User: The target is Plasmid maintenance system killer, from Bacteria. Its sequence: MDVTFRTRRLQRNFEKSERAIRQWGKDVARKYITRVTQLHAVPDFQTAGKIRAMKLHRLKGDKQGRWSIHLTGRWRLIVTEGSSEEHVVIEEVSNHYDQ
The starting nanobody, numbered sequentially along its chain: QVQLQESGGGLEQPGGSLRLSCATSGVISRIIAVGWYRQAPGKQRELVATFLGRSLKEYADFVEGRFTISRDNAKNTVYLQMNGLRPEDTAVYYCHAEAFNRALGAFPDYWGQGTQVTVSS

Modelled complex:
């Protein structure tokens, strides 16, 4: 997919693993980099939905069209559809999304 | 869809060095992990070092800073620089990749043929 980042920090954390480790610890950083790399490699959201380890699903009642991707434990990667179903926007990494 | 070809194995003395190379070909843009595993006689295949995505490197604990993984994206080649070789490093070393297969909708593993590394005791 075409992958873009909501913030420069999210982009730098993908590009430089040391930055991600400082912010989220080794395990979350590793999963974040893995998930973003997987999103680059798949063609669209439908194909991403077939990757069982992602547990990709829409956030219930969300008017912003946000999707949740599993990282580890309670940690989630939140994404949205960009300009098309072949474009994903990386929105945030959070441990408070339990949906 | 991904092919892997290792080279650079051989016989070395303790404390010596070797550089392994892995040429990658096929649908390289779909590679999500690429690196090295090894298998000694009577042991299970084990991770040595890997790239996850573009920049994250991971090493097994037994590497102890002696090996360095690197890549040349222009040549689609991944390297393992092995320094401070020990007899217990004797194994067949395999290049490994995990890559998206569009027909399967999955990320299968791809393996090279292996290259023998022997460190004399």
């Amino acid at each position: 997919m075409d992958v873009t980042f909501r913030t420069r920090r999210l982009q730098r954390n993908f590009e430089k693993s040391e930055r991600a480790i400082r912010q989220w610890g080794k395990d979350v950083a590793r999963k974040y980099i893995t998930r973003v790399t997987q999103l680059h490699a798949v063609p669209d959201f439908q194909t991403a939905g077939k990757i069982r380890a992602m547990k990709l699903h829409r956030l219930k009642g969300d008017k912003q069209g946000r999707w949740s991707i599993h990282l580890t434990g309670r940690w989630r990667l939140i994404v949205t559809e960009g300009s098309s179903e072949e474009h994903v926007v990386i929105e945030e990494v959070s441990n408070h999304y339990d949906q | 869809q991904v092919q892997l070809q290792e080279s650079g194995g051989g016989l070395e003395q303790p404390g010596g060095s070797l550089r392994l190379s892995c040429a990658t070909s096929g649908v390289i843009s779909r590679i999500i992990a690429v690196g090295w595993y090894r298998q000694a006689p009577g042991k299970q295949r084990e991770l040595v070092a890997t790239f996850l995505g573009r920049s994250l490197k991971e090493y097994a604990d037994f590497v102890e800073g002696r090996f360095t993984i690197s890549r040349d994206n222009a040549k689609n080649t991944v390297y393992l620089q092995m320094n401070g070789l020990r007899p217990e490093d004797t194994a067949v070393y395999y290049c490994h990749a995990e890559a998206f297969n569009r027909a399967l909708g999955a990320f299968p593993d791809y393996w090279g043929q292996g290259t023998q590394v022997t460190v004399s005791s």
No binding measurements lie behind what follows: structures and outcomes alike are computed. What happens with the first mutant, which combines Ser55 to Lys in CDR2 with Phe100 to Tyr and Phe107 to Leu in CDR3?

Reply: Predicted affinity falls sharply, so the starting design stays the current lead. There, the binder's Ser55 hydrogen-bonds to the backbone of target Glu15, Phe100 lies against target Ala41, Val42, Pro43 and Thr47, and Phe107 covers Gln38, Ala41, Val42 and Ile51. The mutant has no reliable modelled placement, so its new contacts can't be read. Swapping small Ser55 for a much larger side chain may contribute, but the three changes aren't separated.

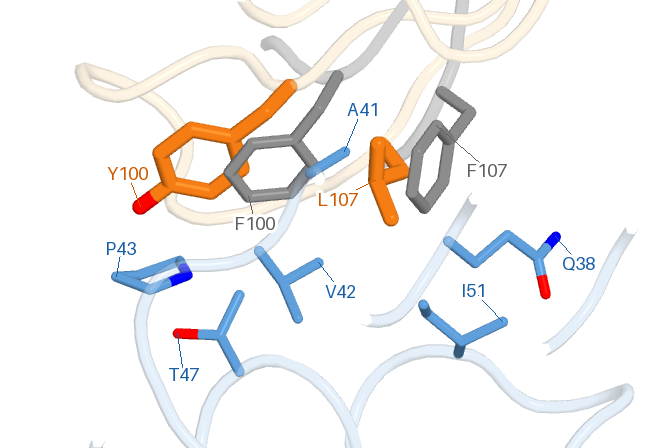
Phe100 to Tyr and Phe107 to Leu, old side chains gray and new ones orange, near target Gln38, Ala41, Val42, Pro43, Thr47 and Ile51 in blue. In every panel, a dashed line is a polar contact in that particular model; some don't hold up in repeat predictions, and the text doesn't count them.

User: What about Gly53 to Asp and Arg54 to Gln in CDR2, together with Phe100 to Asn in CDR3?

Reply: This mutant is predicted to impair binding severely, and the current lead is kept. Before the changes, Gly53 only grazes target Thr37 and Arg54 has no lasting contact, whereas Phe100 covers a largely nonpolar patch. Afterwards the model is too uncertain to show any contacts. Putting polar Asn on that patch is a plausible cause, though the trial can't isolate it.

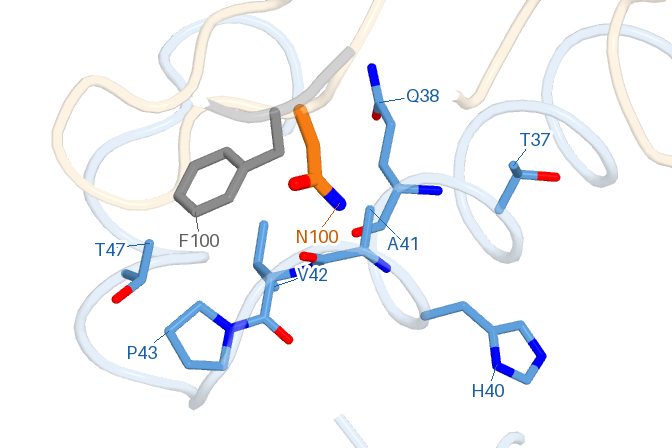
Phe100 to Asn, laid onto the earlier design's pose, near target Thr37, Gln38, His40, Ala41, Val42, Pro43 and Thr47.

User: And Phe100 to Trp alone?

Reply: Predicted affinity is essentially unchanged, so Phe100 stays. Trp100 touches the same four target residues as Phe100: Ala41, Val42, Pro43 and Thr47. Both side chains are aromatic and largely nonpolar, which probably explains why this patch accepts either.

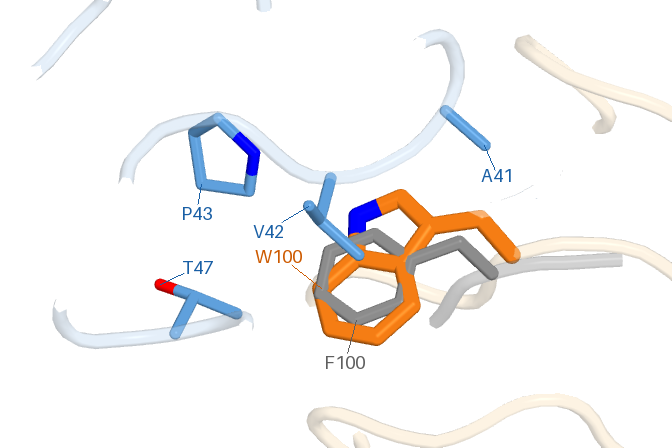
Phe100 to Trp beside target Ala41, Val42, Pro43 and Thr47.

User: Next, Leu52 to Phe and Arg54 to Asn in CDR2, with Phe107 to Trp in CDR3?

Reply: The complex is predicted to be strongly destabilized; the current lead doesn't change. Leu52 had rested on target Arg30 and Phe107 on Gln38, Ala41, Val42 and Ile51, while Arg54 had no steady partner. None of the replacements can be placed dependably. Larger aromatic groups at both contacting positions may crowd the interface, but their separate effects are unknown.

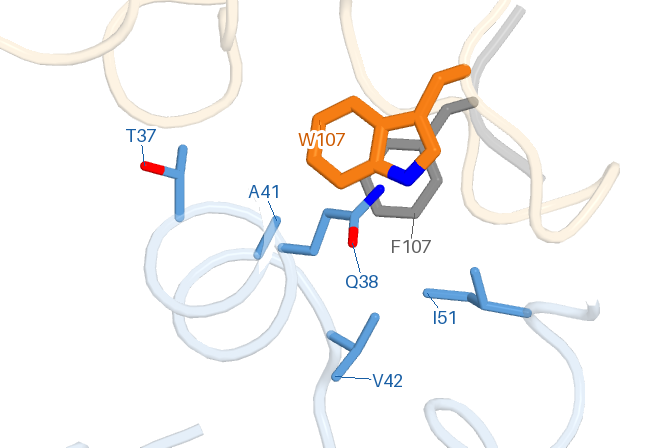
Phe107 to Trp near target Thr37, Gln38, Ala41, Val42 and Ile51.

User: Gly105, also in CDR3, becomes Glu. Does that single change matter?

Reply: Yes, predicted affinity increases, and Glu105 is carried forward in the new current lead. Gly105 had no steady target contact; Glu105 packs against target Lys50 and forms a salt bridge with it. Opposite charges meeting is the likely benefit. It outweighs a small loss nearby, where Phe100 no longer contacts Ala41.

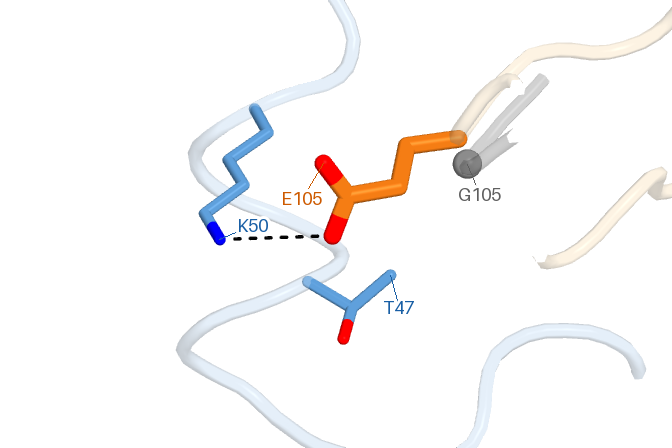
Gly105 to Glu beside target Thr47 and Lys50.

User: With Glu105 in place, what does Arg30 to Ser in CDR1 do?

Reply: It leaves the predicted affinity about where it was, so Arg30 is retained. Both Arg30 and Ser30 make only marginal contact with target Ala41. With so little interaction on either side of the change, the flat result is unsurprising.

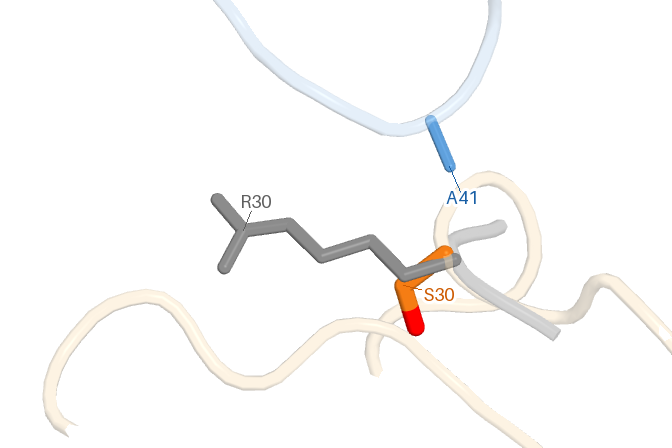
Arg30 to Ser near target Ala41.

User: How does Phe100 to Asn fare by itself?

Reply: The modelled interface deteriorates greatly, and Phe100 is kept. In the current lead it lies against target Val42, Pro43 and Thr47; with Asn100, the binder no longer has a trustworthy placement. This is the only change, so the predicted loss belongs to it. The likely reason is that a small polar side chain replaces a large nonpolar aromatic one.

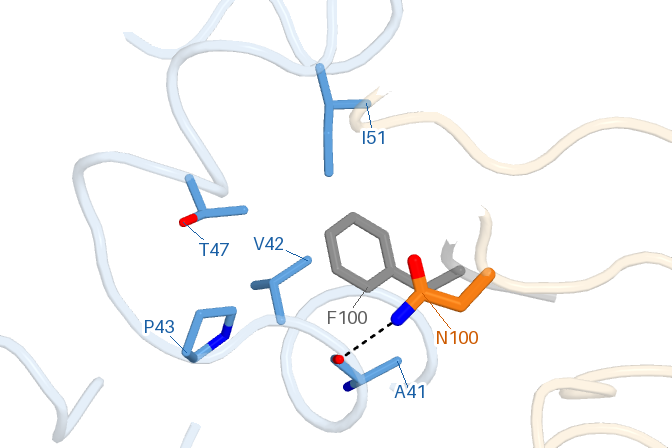
Phe100 to Asn near target Ala41, Val42, Pro43, Thr47 and Ile51.

User: Then Gly53 to Ala and Ser55 to Tyr in CDR2, plus Phe107 to Tyr in CDR3?

Reply: Predicted affinity drops heavily, so this mutant is set aside. In the current lead, the side chain of Ser55 hydrogen-bonds to the backbone of target Phe14, its own backbone hydrogen-bonds to Ser17, and it packs on Glu15. Phe107 covers Gln38, Ala41, Val42 and Ile51, while Gly53 scarcely meets Thr37. The new contacts are unresolved. Bulk at 55 is again a possible problem, but the changes came together.

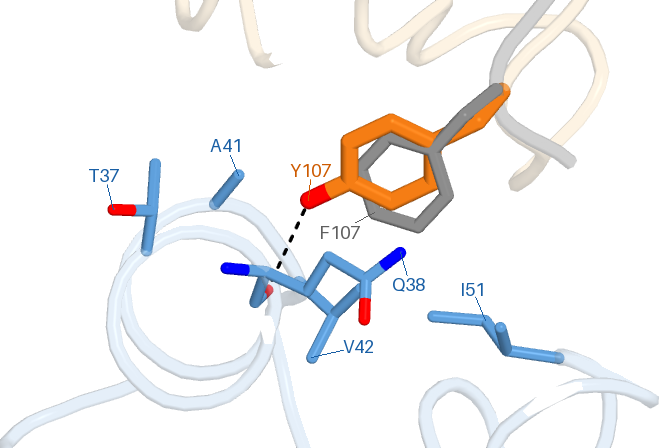
Phe107 to Tyr near target Thr37, Gln38, Ala41, Val42 and Ile51.

User: Does Phe100 to Trp behave differently now that Glu105 is present?

Reply: No, the predicted strength is still about the same, and Phe100 remains. Trp100 keeps Val42, Pro43 and Thr47 and adds target Ala41 and Ile51. Meanwhile, the binder's Arg102 loses its packing on Pro43, and Glu105 its packing on Lys50. These gains and losses may roughly cancel.

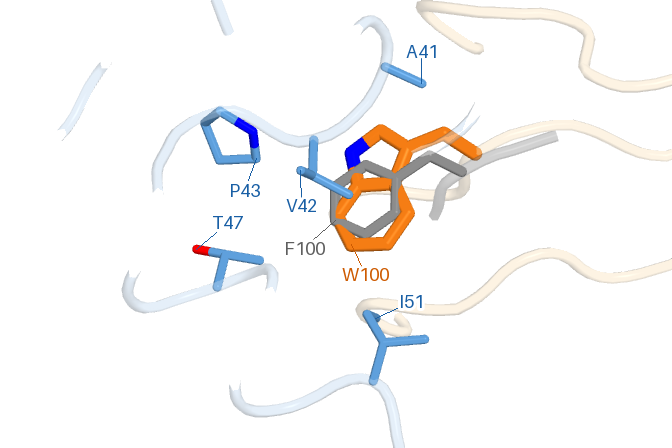
Phe100 to Trp beside target Ala41, Val42, Pro43, Thr47 and Ile51.

User: What if Ile32 in CDR1 becomes Asn and Phe107 in CDR3 becomes Ser?

Reply: This pair is predicted to destabilize the complex markedly, leaving the current lead in place. Ile32 had packed on target Thr37 and Gln38, and Phe107 on Gln38, Ala41, Val42 and Ile51. No dependable contacts replace them. Two nonpolar side chains giving way to smaller or more polar ones could explain the loss, without showing which matters more.

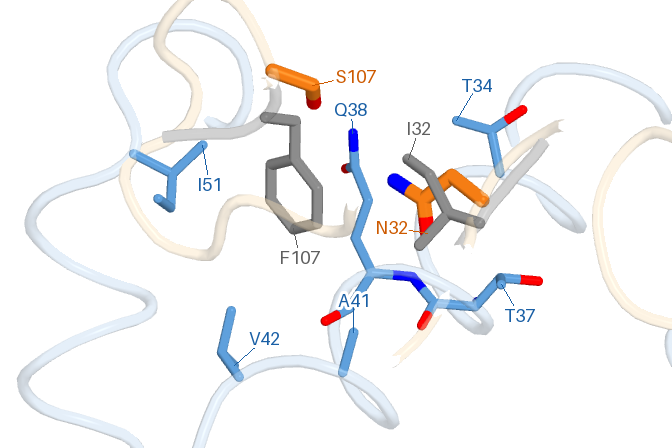
Ile32 to Asn and Phe107 to Ser, laid onto the earlier design's pose, near target Thr34, Thr37, Gln38, Ala41, Val42 and Ile51.

User: Try Gly53 to Glu and Leu56 to Phe in CDR2, alongside Glu105 to Asp in CDR3.

Reply: Predicted affinity barely moves, so none of the three is adopted. Glu53 now packs on target Thr37, and Phe56 keeps Leu56's contacts with Ser17, Arg30 and Ile33 while adding Ile21. Asp105 preserves the salt bridge to Lys50 and also touches Thr47, consistent with its retained negative charge. Elsewhere, Leu52 trades Arg30 for Ile33, and Arg54 gains Phe14. The extra contacts bring no clear predicted benefit.

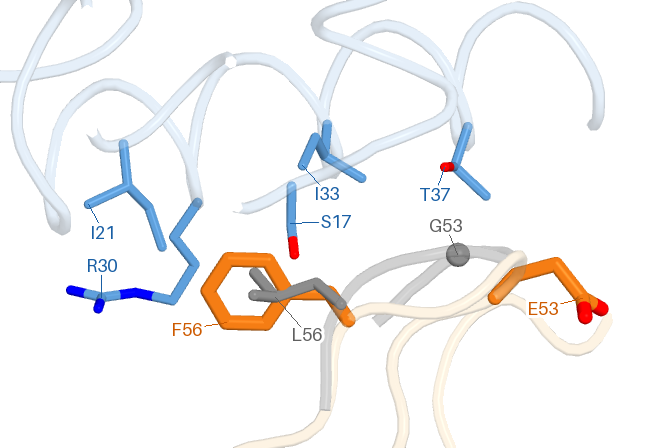
Leu56 to Phe and Gly53 to Glu near target Ser17, Ile21, Arg30, Ile33 and Thr37.

User: And Leu56 to Phe with Leu52 to Ile, both in CDR2?

Reply: Here the modelled interface improves, and both changes enter the current lead. Phe56 retains target Ser17, Arg30 and Ile33 and reaches Ile21 and Ala29; Ile52 keeps Arg30 and adds Thr34. Phe100 also regains Ala41. The larger aromatic side chain at 56 probably helps by covering more surface, but the pair was tested together, so neither change earns the credit alone.

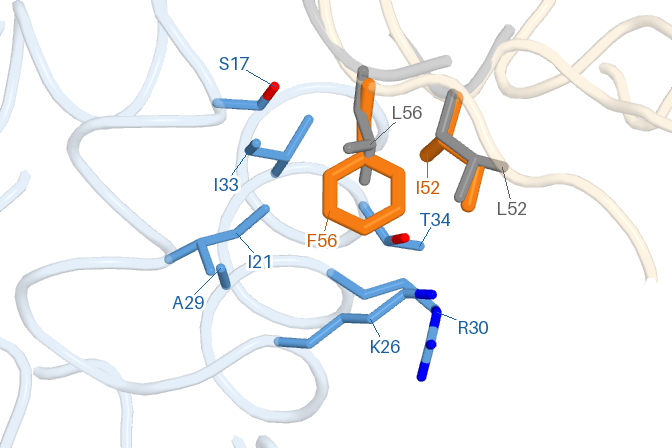
Leu56 to Phe and Leu52 to Ile near target Ser17, Ile21, Lys26, Ala29, Arg30, Ile33 and Thr34.

User: Now two CDR3 changes, Phe100 to Tyr and Arg102 to His?

Reply: Predicted affinity holds steady, and the current lead keeps Phe100 and Arg102. Tyr100 meets the same target residues as Phe100: Ala41, Val42, Pro43 and Thr47. His102 has a weaker contact with Pro43 than Arg102 did, while the binder's Glu98 gains a hydrogen bond to Gln38. Tyr100 remains aromatic, which may be why the patch tolerates it.

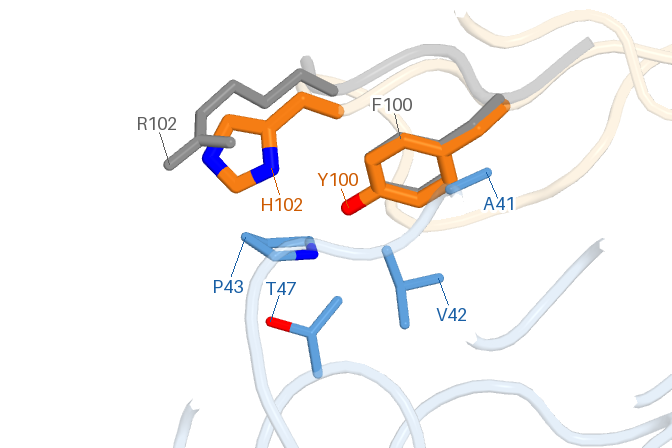
Phe100 to Tyr and Arg102 to His near target Ala41, Val42, Pro43 and Thr47.

User: What follows from Ser55 to Leu in CDR2 with Phe100 to Met and Glu105 to Val in CDR3?

Reply: This combination is predicted to impair binding, a plain loss, so it is not kept. Leu55 loses Ser55's hydrogen bond to the backbone of target Glu15 and only skims that residue. Met100 keeps Val42 alone from Phe100's four contacts, and Val105 still packs on Lys50 but has no salt bridge. Arg102 also leaves Pro43, despite a new hydrogen bond from Glu98 to Gln38. Loss of charge at 105 is a likely contributor, not an isolated cause.

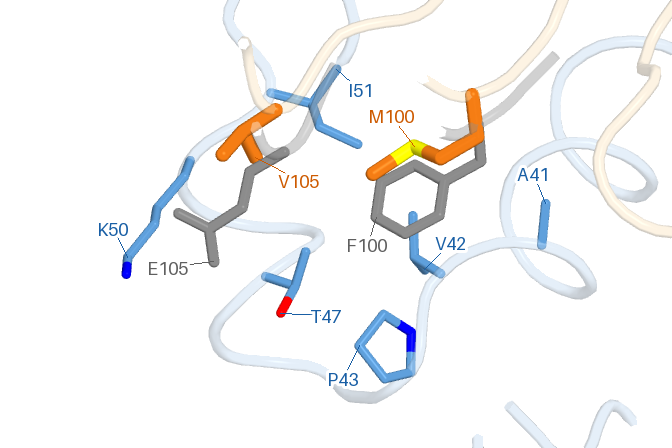
Phe100 to Met and Glu105 to Val near target Ala41, Val42, Pro43, Thr47, Lys50 and Ile51.

User: Consider Ile31 to Glu and Ile32 to Tyr in CDR1, together with Ile52 to Thr in CDR2.

Reply: Predicted affinity declines steeply, and the current lead stands. Glu31 exchanges a faint contact with target Thr37 for packing on His40. Tyr32 loses Gln38 and hardly meets Thr37, where Ile32 had packed on both. Thr52 has only light contact with Ile33, Thr34 and Thr37, in place of Ile52's packing on Arg30 and Thr34. Phe107 gains Ala41, but Arg102 loses Pro43. Weaker packing at 32 and 52 may underlie the decline, though the shares can't be divided.

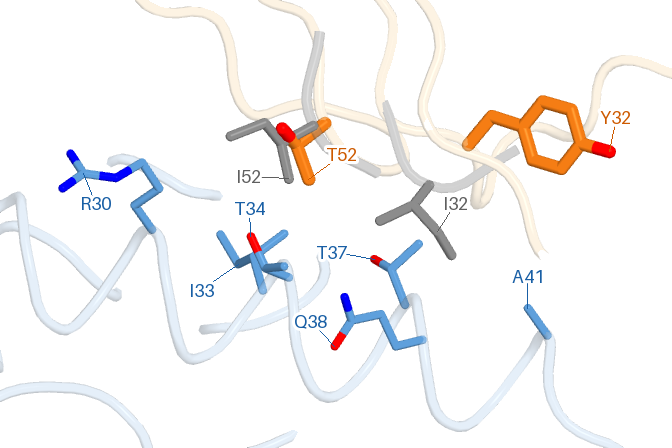
Ile32 to Tyr and Ile52 to Thr near target Arg30, Ile33, Thr34, Thr37, Gln38 and Ala41.

User: Would Ile32 to Asn go better with Phe107 to Leu?

Reply: No, the complex is again predicted to be greatly destabilized, and both original residues stay. Ile32 had packed on target Thr37 and Gln38, and Phe107 on Gln38, Val42 and Ile51. The mutant's own contacts remain unclear. Polar Asn32 may suit its surroundings poorly, but Leu107 could also be responsible.

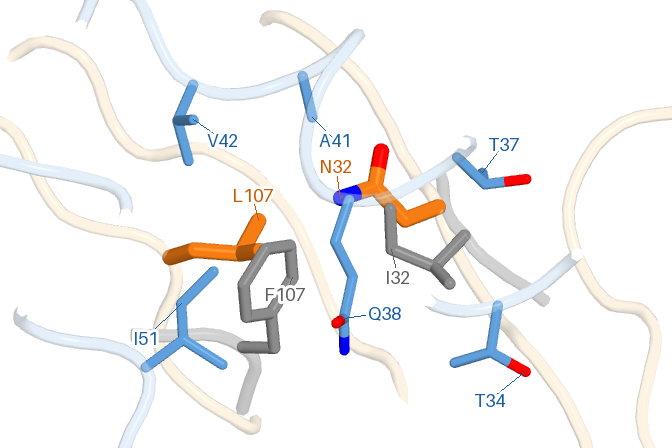
Ile32 to Asn and Phe107 to Leu near target Thr34, Thr37, Gln38, Ala41, Val42 and Ile51.

User: What about Ile32 to Val and Ala33 to Thr in CDR1, plus Pro108 to Ala in CDR3?

Reply: Predicted affinity rises, and all three changes join the current lead. Val32 keeps Ile32's packing on target Thr37 and Gln38. Positions 33 and 108 lack steady target contacts both before and after, while unchanged Phe107 regains Ala41. That modest difference doesn't fully explain the gain, and no single change can be credited.

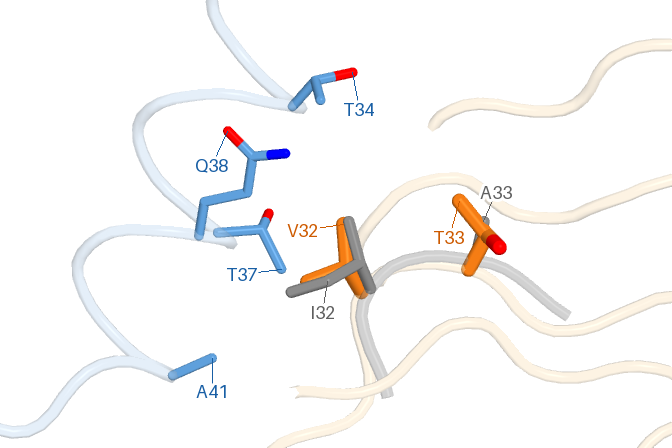
Ile32 to Val and Ala33 to Thr near target Thr34, Thr37, Gln38 and Ala41.

User: Which design is best overall, and how does it compare with the start?

Reply: This last mutant is the best overall, with a large predicted improvement over the start. It carries Val32, Thr33, Ile52, Phe56, Glu105 and Ala108.
Final sequence: QVQLQESGGGLEQPGGSLRLSCATSGVISRIVTVGWYRQAPGKQRELVATFIGRSFKEYADFVEGRFTISRDNAKNTVYLQMNGLRPEDTAVYYCHAEAFNRALEAFADYWGQGTQVTVSS

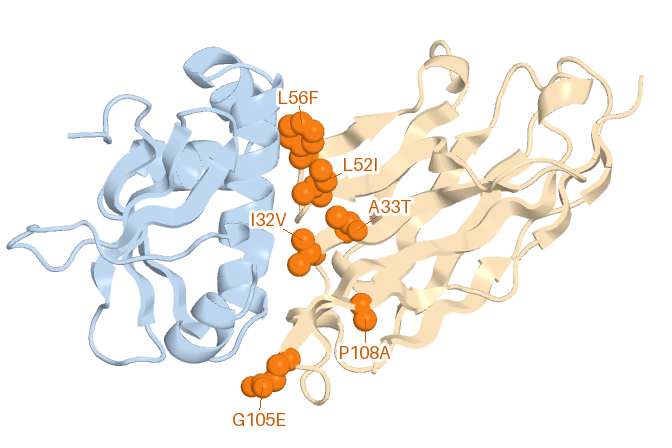
The whole final complex, with the target pale blue, the binder pale orange, and the side chains that differ from the start as orange spheres.

User: So what does this target want from a binder?

Reply: The predictions favor a mainly nonpolar interface anchored by well-placed charges. At 100, an aromatic side chain suits target Ala41, Val42, Pro43 and Thr47: Phe and Trp perform alike, Tyr is tolerated in one pair, and Asn alone is very damaging. Phe107 is worth keeping against Gln38, Ala41, Val42 and Ile51; every mutant replacing it fares far worse, though always with other changes.

In CDR2, Phe56 and Ile52 work as a pair along the helical surface around Arg30. Small Ser55 supplies hydrogen bonds near Glu15 and Ser17, and larger replacements appear only in losing combinations. Glu58 forms a salt bridge with Arg30, but was never varied.

At 105, a negative charge facing Lys50 has the clearest support, since Glu improves the prediction by itself. At 32, compact nonpolar Ile or Val fits Thr37 and Gln38, whereas Asn and Tyr occur only in mutants that do much worse. The main things to avoid are a polar Asn at 100 and, more tentatively, bulk at 55 or the loss of Phe107.